# Editing a minibinder against a fungal cupin

The target was a cupin type-2 domain-containing protein from leotiomyceta, possibly a single domain of it, and the binder was a helical protein of 76 residues.

Target sequence: MSVKRSIIASTPLPLLPGYENRLIRLEFPPGVEGAVHSHPVIGLGYVVSGEHYSQWEGGEMEYYKAGDMFLDRALEKHVHTSNPSKTEPLVIIISYVIKIGEANITAL

Starting binder: MESEEILLKIAKIVKNAKNIDEEVEEEIKETLRELKKEMKDKEIIRYNLYDFLPIVVKDEEKRKKAKKIFEEVLNE

Folding the sequences together gives this model.
């Protein structure tokens, strides 16, 4: 019913003390829409399987499919995230360079 | 933000190239030099590229060549 989120890797960065690489796997069950949020830093995303709709405040609806790369924008309102498929899960991986202990999502 | 889009563009250039020949290498270098103008912390550039590249590029030899090019430009 909701987005399934897991941290699949967390690696401190020796030349950037206090920061880590954080890999997030998100799974959107069929038809699931995520909550409105923002991010403190950019994320570089990849669609592993399925289809993904994404919209930033003031922007157009963006569409991505398996094999596509996308950007999670820093400090902008992520007003829509969803899996439009009624039958297949959406799986995405997002890579962040982020301060250790800092949340990658801020609920709005 | 334009700098974040340049990061993604670099990853796309590497992924989409069949081989990193001289023309592709120059495209990577020019694009990364453009990014350095916008994003001053080269460690943030390095780690974003190094951490994301294995996700989208499975060819180990291509990744090694790309990383060598990244280091060359980042150490200019």
């Amino acid at each position: 019913m909701s987005v399934k989120r897991s941290i699949i890797a967390s690696t401190p960065l020796p030349l950037l003390p206090g920061y880590e690489n954080r890999l997030i796997r998100l799974e959107f069950p069929p038809g699931v829409e995520g909550a409105v949020h923002s991010h403190p830093v950019i994320g570089l995303g990849y669609v592993v399987s399925g289809e993904h709709y994404s919209q930033w405040e003031g922007g157009e609806m963006e569409y991505y499919k398996a094999g596509d790369m996308f950007l999670d924008r820093a400090l902008e309102k992520h007003v829509h995230t969803s899996n439009p498929s009624k039958t297949e899960p959406l799986v995405i991986i997002i890579s962040y360079v982020i301060k250790i202990g800092e949340a990658n999502i801020t609920a709005l | 933000m334009e700098s974040e889009e340049i990061l993604l563009k670099i990853a796309k250039i590497v992924k989409n190239a069949k081989n990193i020949d001289e023309e592709v290498e120059e495209e990577i270098k020019e694009t990364l030099r453009e990014l350095k103008k916008e994003m001053k912390d080269k460690e943030i550039i390095r780690y974003n590229l190094y951490d994301f590249l294995p996700i989208v590029v499975k060819d180990e030899e291509k990744r090694k060549k790309a990383k060598k090019i990244f280091e060359e430009v980042l150490n200019e």

The site was a largely hydrophobic stretch of target strands, including Leu44, Tyr46, Met69, Phe70 and Leu71, bordered by loops carrying Leu13 to Leu16, Ile42 and Arg73. The binder met it with helix 1, including Glu4 and Leu8, and helix 3, from Glu43 to Val56. All structures and outcomes here were computed, and none was tested in an experiment.

## Round 1: glutamate in place of Lys12, leucine in place of Phe52

One would expect this variant to bind far more weakly than the starting design. Binder Lys12 had rested against target Met69, while Phe52 covered target Leu44, Gly45, Tyr46, Met69 and Ser95. The variant could not be placed reliably on the target. Losing the broad aromatic ring was a plausible cause, but the charge reversal may also have mattered.

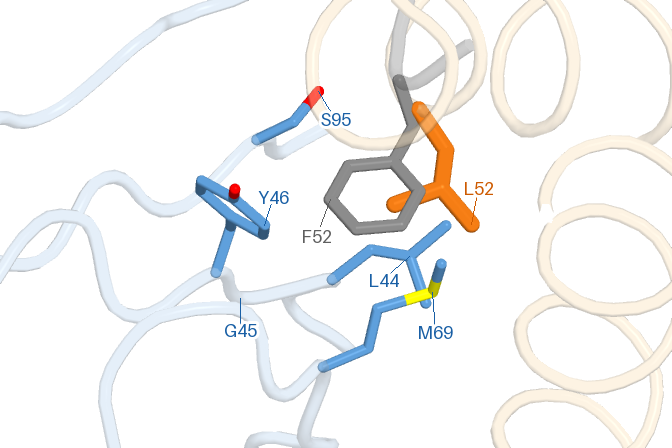
Leucine (orange) in place of binder Phe52 (gray), overlaid on the earlier pose, with target Leu44, Gly45, Tyr46, Met69 and Ser95 in blue. In every panel, a dashed line is a polar contact in that particular model; some don't hold up in repeat predictions, and the text doesn't count them.

## Round 2: alanine in place of Ser3

Against the running best, the prediction came out far worse. Neither serine nor alanine made a lasting target contact from this spot early in helix 1, so the contacts did not explain the result.

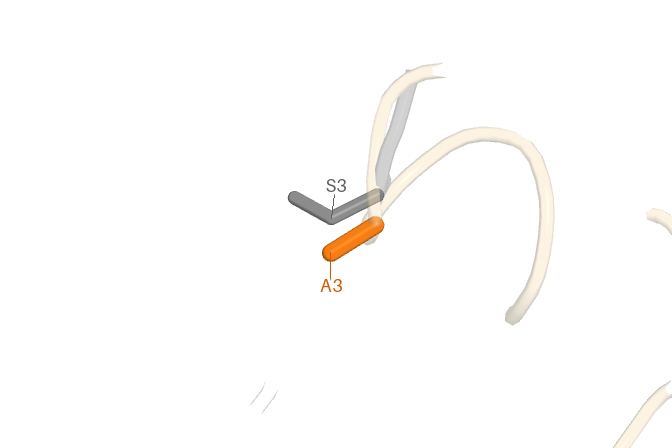
Alanine in place of binder Ser3, with no target residue near enough to show.

## Round 3: leucine in place of Ile6, histidine in place of Asn48

Predicted binding improved, and both edits were carried forward. In helix 3, Asn48 had touched target Val97, and histidine reached Ile42 and Leu44 as well. Position 6 made no persistent contact before or after. Elsewhere, binder Ala11 met target Met69, binder Tyr47 met target Pro14, and binder Asp51 switched its hydrogen bond from target Asn21 to Ser95. The histidine ring may have covered the hydrophobic surface better, though neither edit was tried alone.

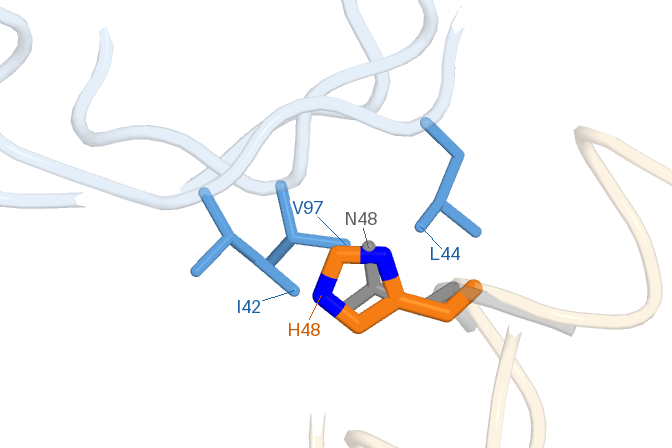
Histidine in place of binder Asn48, with target Ile42, Leu44 and Val97.

## Round 4: phenylalanine in place of Glu43

This variant was expected to bind far more weakly than the running best. Binder Glu43, early in helix 3, had leaned on target Leu15, and phenylalanine touched both Leu15 and Leu16. However, the new contacts made by binder Ala11 and Tyr47 disappeared. A ring suits leucines chemically, but its bulk may have shifted how the binder sat.

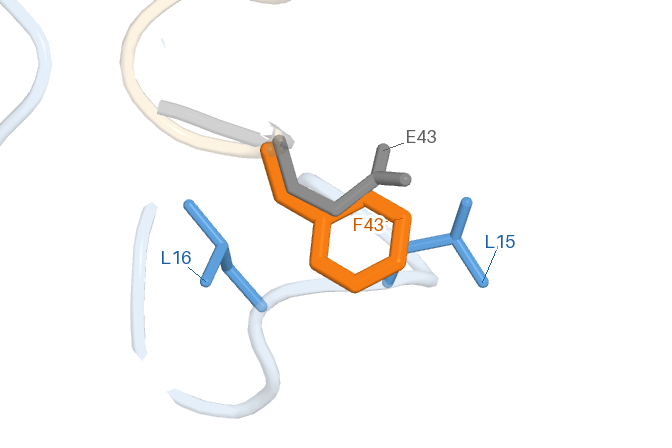
Phenylalanine in place of binder Glu43, with target Leu15 and Leu16.

## Round 5: glycine in place of Asp51

The computed comparison favored glycine, and the edit joined the running best. Binder Asp51 had lain against target Asn21 and hydrogen-bonded to Ser95. Glycine only grazed those residues and Leu23, and binder Tyr47 lost its contact with target Pro14. Partly burying a carboxylate means stripping water from it, and that cost may have outweighed the hydrogen bond.

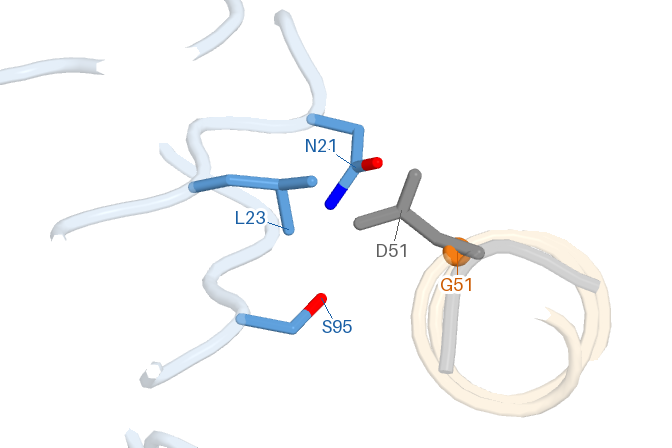
Glycine in place of binder Asp51, with target Asn21, Leu23 and Ser95.

## Round 6: glutamine in place of Glu4

Binding-wise, this variant was predicted to be improved, and it became the running best. Glutamine kept the glutamate's packing against target Ile42 and Leu71, added Arg73, and formed hydrogen bonds to Glu76 and the backbone of Ala74. Binder Leu7 also settled against target Ile42. An amide can donate hydrogen bonds where a carboxylate cannot, which probably suited this loop, as did removing a negative charge near target Glu76.

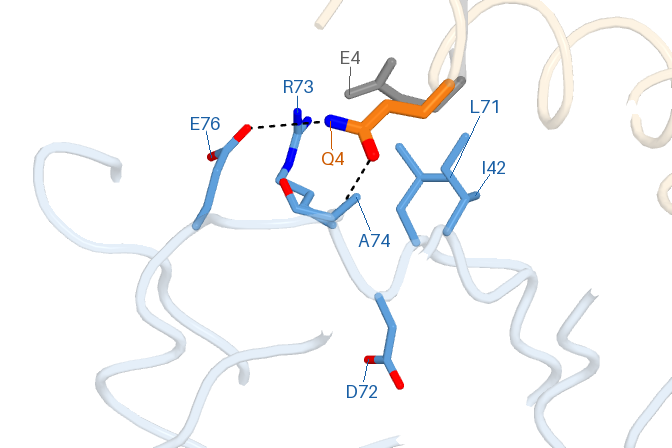
Glutamine in place of binder Glu4, with target Ile42, Leu71, Asp72, Arg73, Ala74 and Glu76.

## Round 7: glutamine in place of both Leu8 and His48

One would expect far weaker binding from this pair than from the running best. Binder Leu8 had nestled among target Leu44, Met69, Phe70 and Leu71, while His48 lay against target Ile42 and Val97. No dependable arrangement emerged for the variant. Polar amides were probably poor partners for these surfaces, but their effects could not be separated.

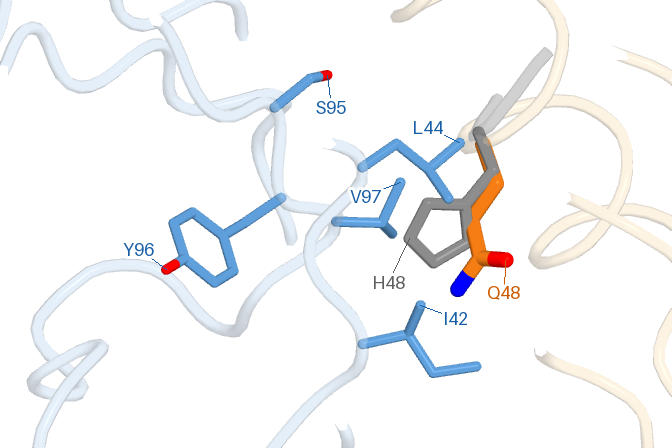
Glutamine in place of binder His48, overlaid on the earlier pose, with target Ile42, Leu44, Ser95, Tyr96 and Val97.

## Round 8: alanine in place of Leu7

Set beside the running best, alanine fared far worse in the prediction. Binder Leu7 had touched target Ile42, and trimming it left the binder's placement uncertain. That modest contact may have mattered more than it appeared to, or the leucine may have helped hold helix 1 in position.

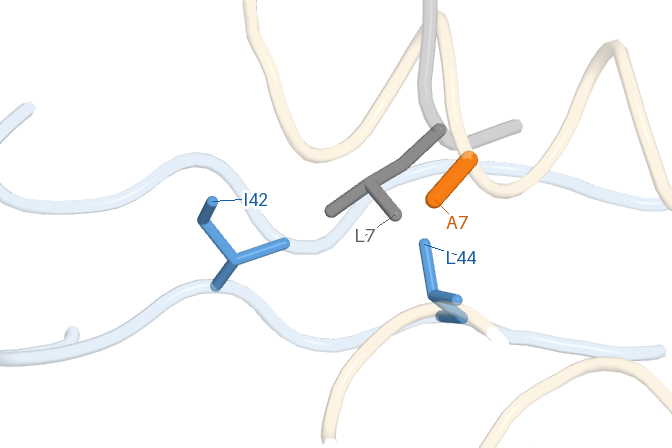
Alanine in place of binder Leu7, overlaid on the earlier pose, with target Ile42 and Leu44.

## Round 9: leucine in place of Val56

Modelled binding was severely impaired. Binder Val56 had touched target Tyr46 and Met69, whereas leucine kept only Met69. Binder Leu8 also lost target Leu44, and a new hydrogen bond from binder Lys15 to the backbone of target Gly67 did not compensate. Since both side chains are hydrophobic, the likely problem was leucine's extra length and different branching.

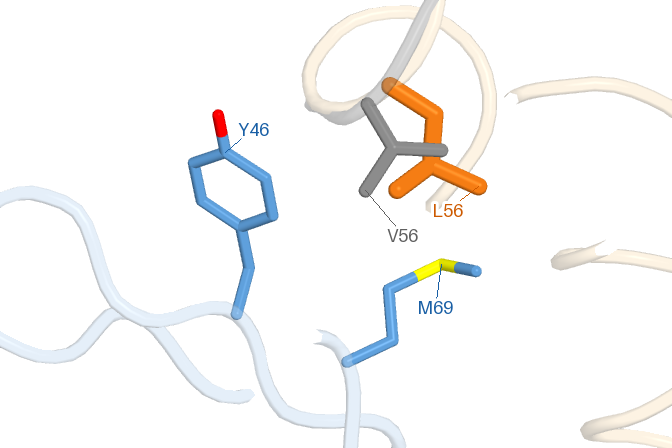
Leucine in place of binder Val56, with target Tyr46 and Met69.

## Round 10: lysine in place of Ala11

The lysine variant was expected to hold the target far more weakly than the running best did. Binder Ala11 had only brushed target Met69, and with lysine there was no trustworthy model of the complex. A long, charged side chain probably found neither room nor a suitable partner on this face of helix 1.

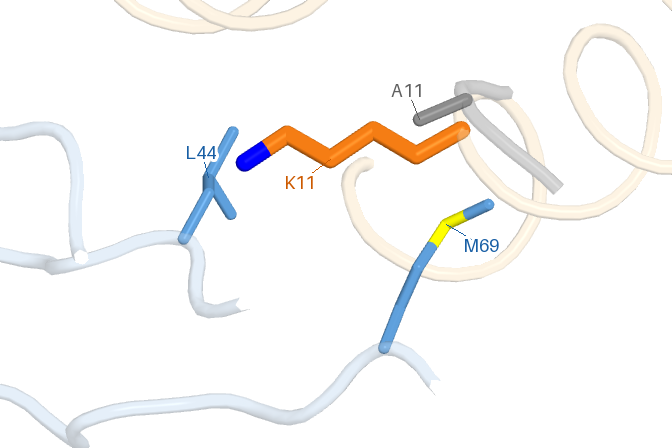
Lysine in place of binder Ala11, overlaid on the earlier pose, with target Leu44 and Met69.

## Round 11: alanine in place of Leu8

Relative to the running best, the computed outcome was far worse. Binder Leu8 had spanned target Leu44, Met69, Phe70 and Leu71, and the alanine variant found no convincing position. Alanine is nonpolar and favors helices, so the result pointed to lost bulk: a methyl group probably could not cover the patch.

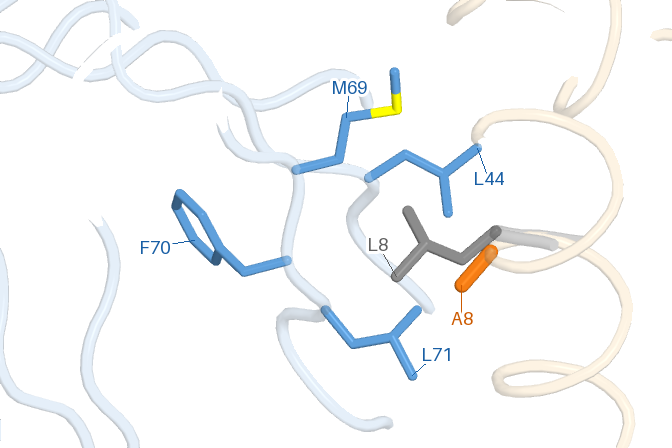
Alanine in place of binder Leu8, overlaid on the earlier pose, with target Leu44, Met69, Phe70 and Leu71.

## Round 12: lysine in place of Leu8

In terms of predicted binding, this variant was greatly impaired. The leucine's packing on the target strands gave way to an uncertain complex. Lysine offered length, but it would have brought a positive charge onto a hydrophobic patch near target Arg73, suggesting that size alone was not enough.

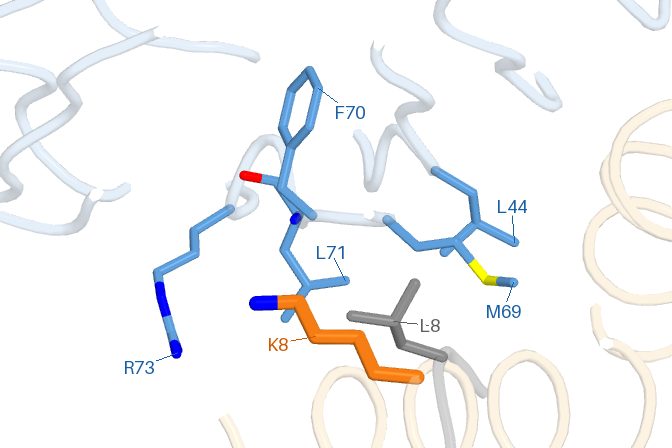
Lysine in place of binder Leu8, overlaid on the earlier pose, with target Leu44, Met69, Phe70, Leu71 and Arg73.

## Round 13: asparagine in place of Glu43

One would expect this variant to bind about as tightly as the running best, and the edit was not kept. Asparagine retained the contact with target Leu15, hydrogen-bonded to its backbone and reached Leu16. The additions brought no clear benefit, perhaps because a hydrogen bond at the rim merely replaced one with water.

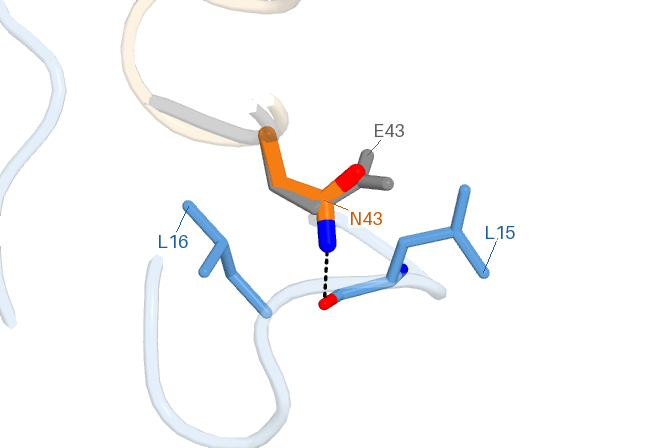
Asparagine in place of binder Glu43, with target Leu15 and Leu16.

## Round 14: phenylalanine in place of Tyr47

The prediction put this variant behind the running best. Binder Tyr47 had lain against target Leu13, Leu15 and Leu16 and hydrogen-bonded to the Leu15 backbone. Phenylalanine still touched Leu13 and Leu15 but lost both the bond and Leu16. The hydroxyl, the only difference between these side chains, appeared to anchor the ring to the loop.

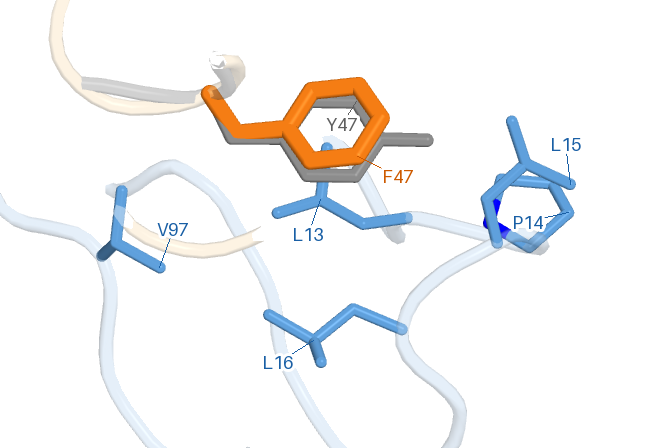
Phenylalanine in place of binder Tyr47, with target Leu13, Pro14, Leu15, Leu16 and Val97.

## Round 15: phenylalanine in place of Glu43, on the updated binder

Binding was predicted to be badly impaired, as in round 4. The binder now carried Gln4 and Gly51, and exchanging the glutamate beside target Leu15 for a ring left it without a reliable placement. Similar results in two backgrounds strengthened the inference that a bulky aromatic did not fit here.

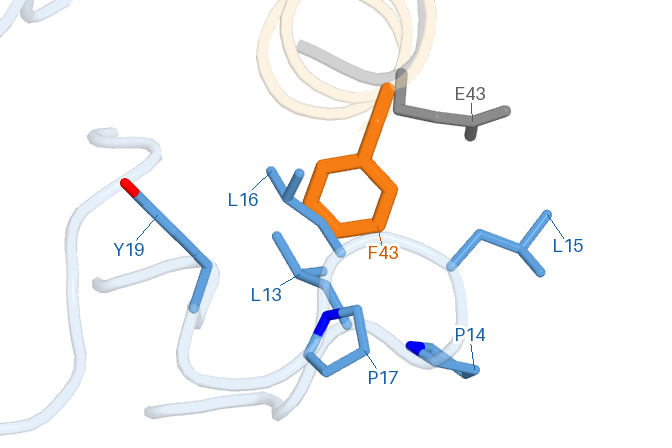
Phenylalanine in place of binder Glu43, overlaid on the earlier pose, with target Leu13 through Pro17 and Tyr19.

## Round 16: valine in place of Leu8, methionine in place of Glu43

This pair was expected to bind more weakly than the running best. Valine kept target Leu71 but lost Leu44, Met69 and Phe70, while methionine touched target Leu15 as glutamate had. Binder Leu7 picked up target Leu44, and binder Gln4 lost its hydrogen bond to target Glu76. Valine's shorter reach was a plausible cause, although methionine could have contributed.

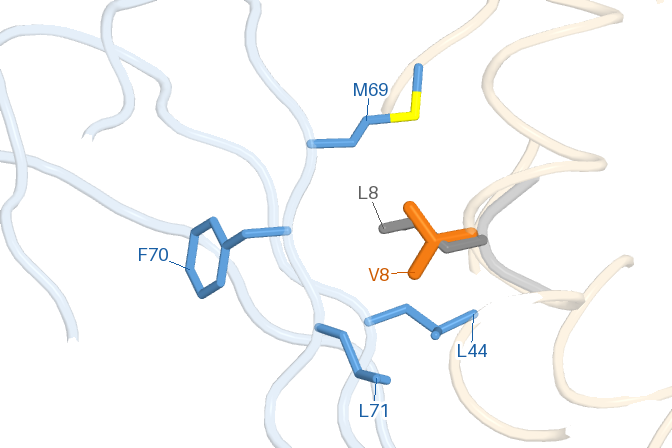
Valine in place of binder Leu8, with target Leu44, Met69, Phe70 and Leu71.

## Round 17: serine in place of Asp41, arginine in place of Phe52

Compared with the running best, the modelled result was far worse. Asp41, in a binder loop, had only skimmed target Leu16, whereas Phe52 sat centrally on the target strands. The variant had no well-defined position on the target. Burying arginine's charge would probably have been costly, but this Phe52 edit, like the earlier one, was not isolated.

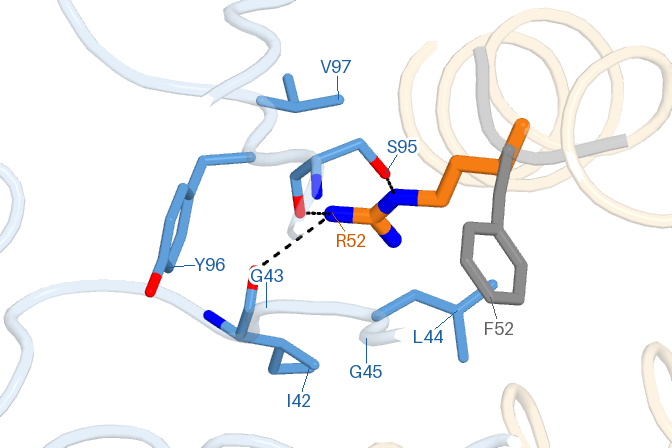
Arginine in place of binder Phe52, with target Ile42 through Gly45 and Ser95 through Val97.

## Round 18: phenylalanine in place of Ile55

Binding-wise, the variant was predicted to be impaired. Binder Ile55 had fitted against target Leu23, Tyr46 and Ile93, and phenylalanine kept Leu23 and Ile93 but lost Tyr46. As at neighboring position 56, a larger hydrophobic residue seemed to match the surface less well than a compact, beta-branched one.

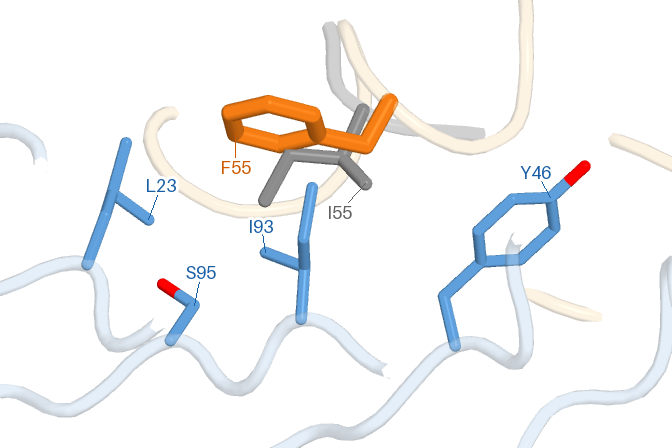
Phenylalanine in place of binder Ile55, with target Leu23, Tyr46, Ile93 and Ser95.

## The final design

The best design overall came from round 6, with glutamine in place of Glu4, leucine in place of Ile6, histidine in place of Asn48 and glycine in place of Asp51. It was predicted to be far better than the starting binder, and its interface was modelled with confidence.

Final binder: MESQELLLKIAKIVKNAKNIDEEVEEEIKETLRELKKEMKDKEIIRYHLYGFLPIVVKDEEKRKKAKKIFEEVLNE

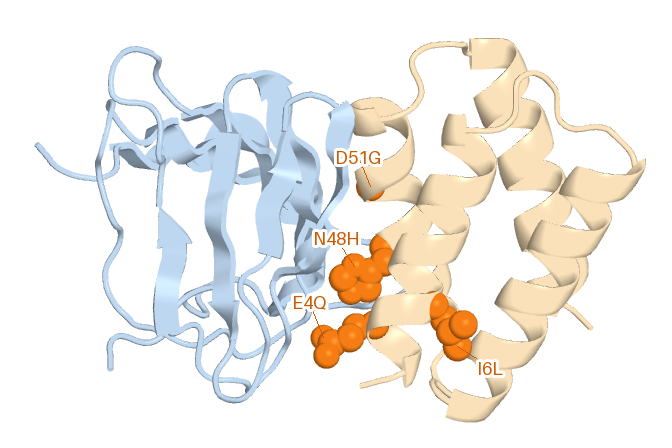
The final complex, with the target in pale blue, the binder in pale orange and the side chains changed from the start as orange spheres.

## What this target wants from a binder

The predictions favored a closely fitted hydrophobic core. On helix 1, that meant Leu8 against target Leu44 and Met69 to Leu71, supported by Leu7 on target Ile42 and a small residue at position 11. On helix 3, it meant compact Ile55 and Val56 around target Tyr46, and probably the ring of Phe52, which was only ever changed alongside another residue. His48 against target Ile42 and Val97 was favored together with Leu6.

Around that core, the predictions favored neutral hydrogen-bond donors: Gln4 for target Ala74 and Glu76, and Tyr47 for the backbone of target Leu15. They preferred glycine to aspartate at binder position 51 and accepted either glutamate or asparagine at 43.

They argued against shortening binder Leu7 or Leu8, putting lysine at 8 or 11, enlarging 55 or 56, and placing phenylalanine at 43. They also favored keeping Ser3 over alanine, for reasons the contacts did not reveal.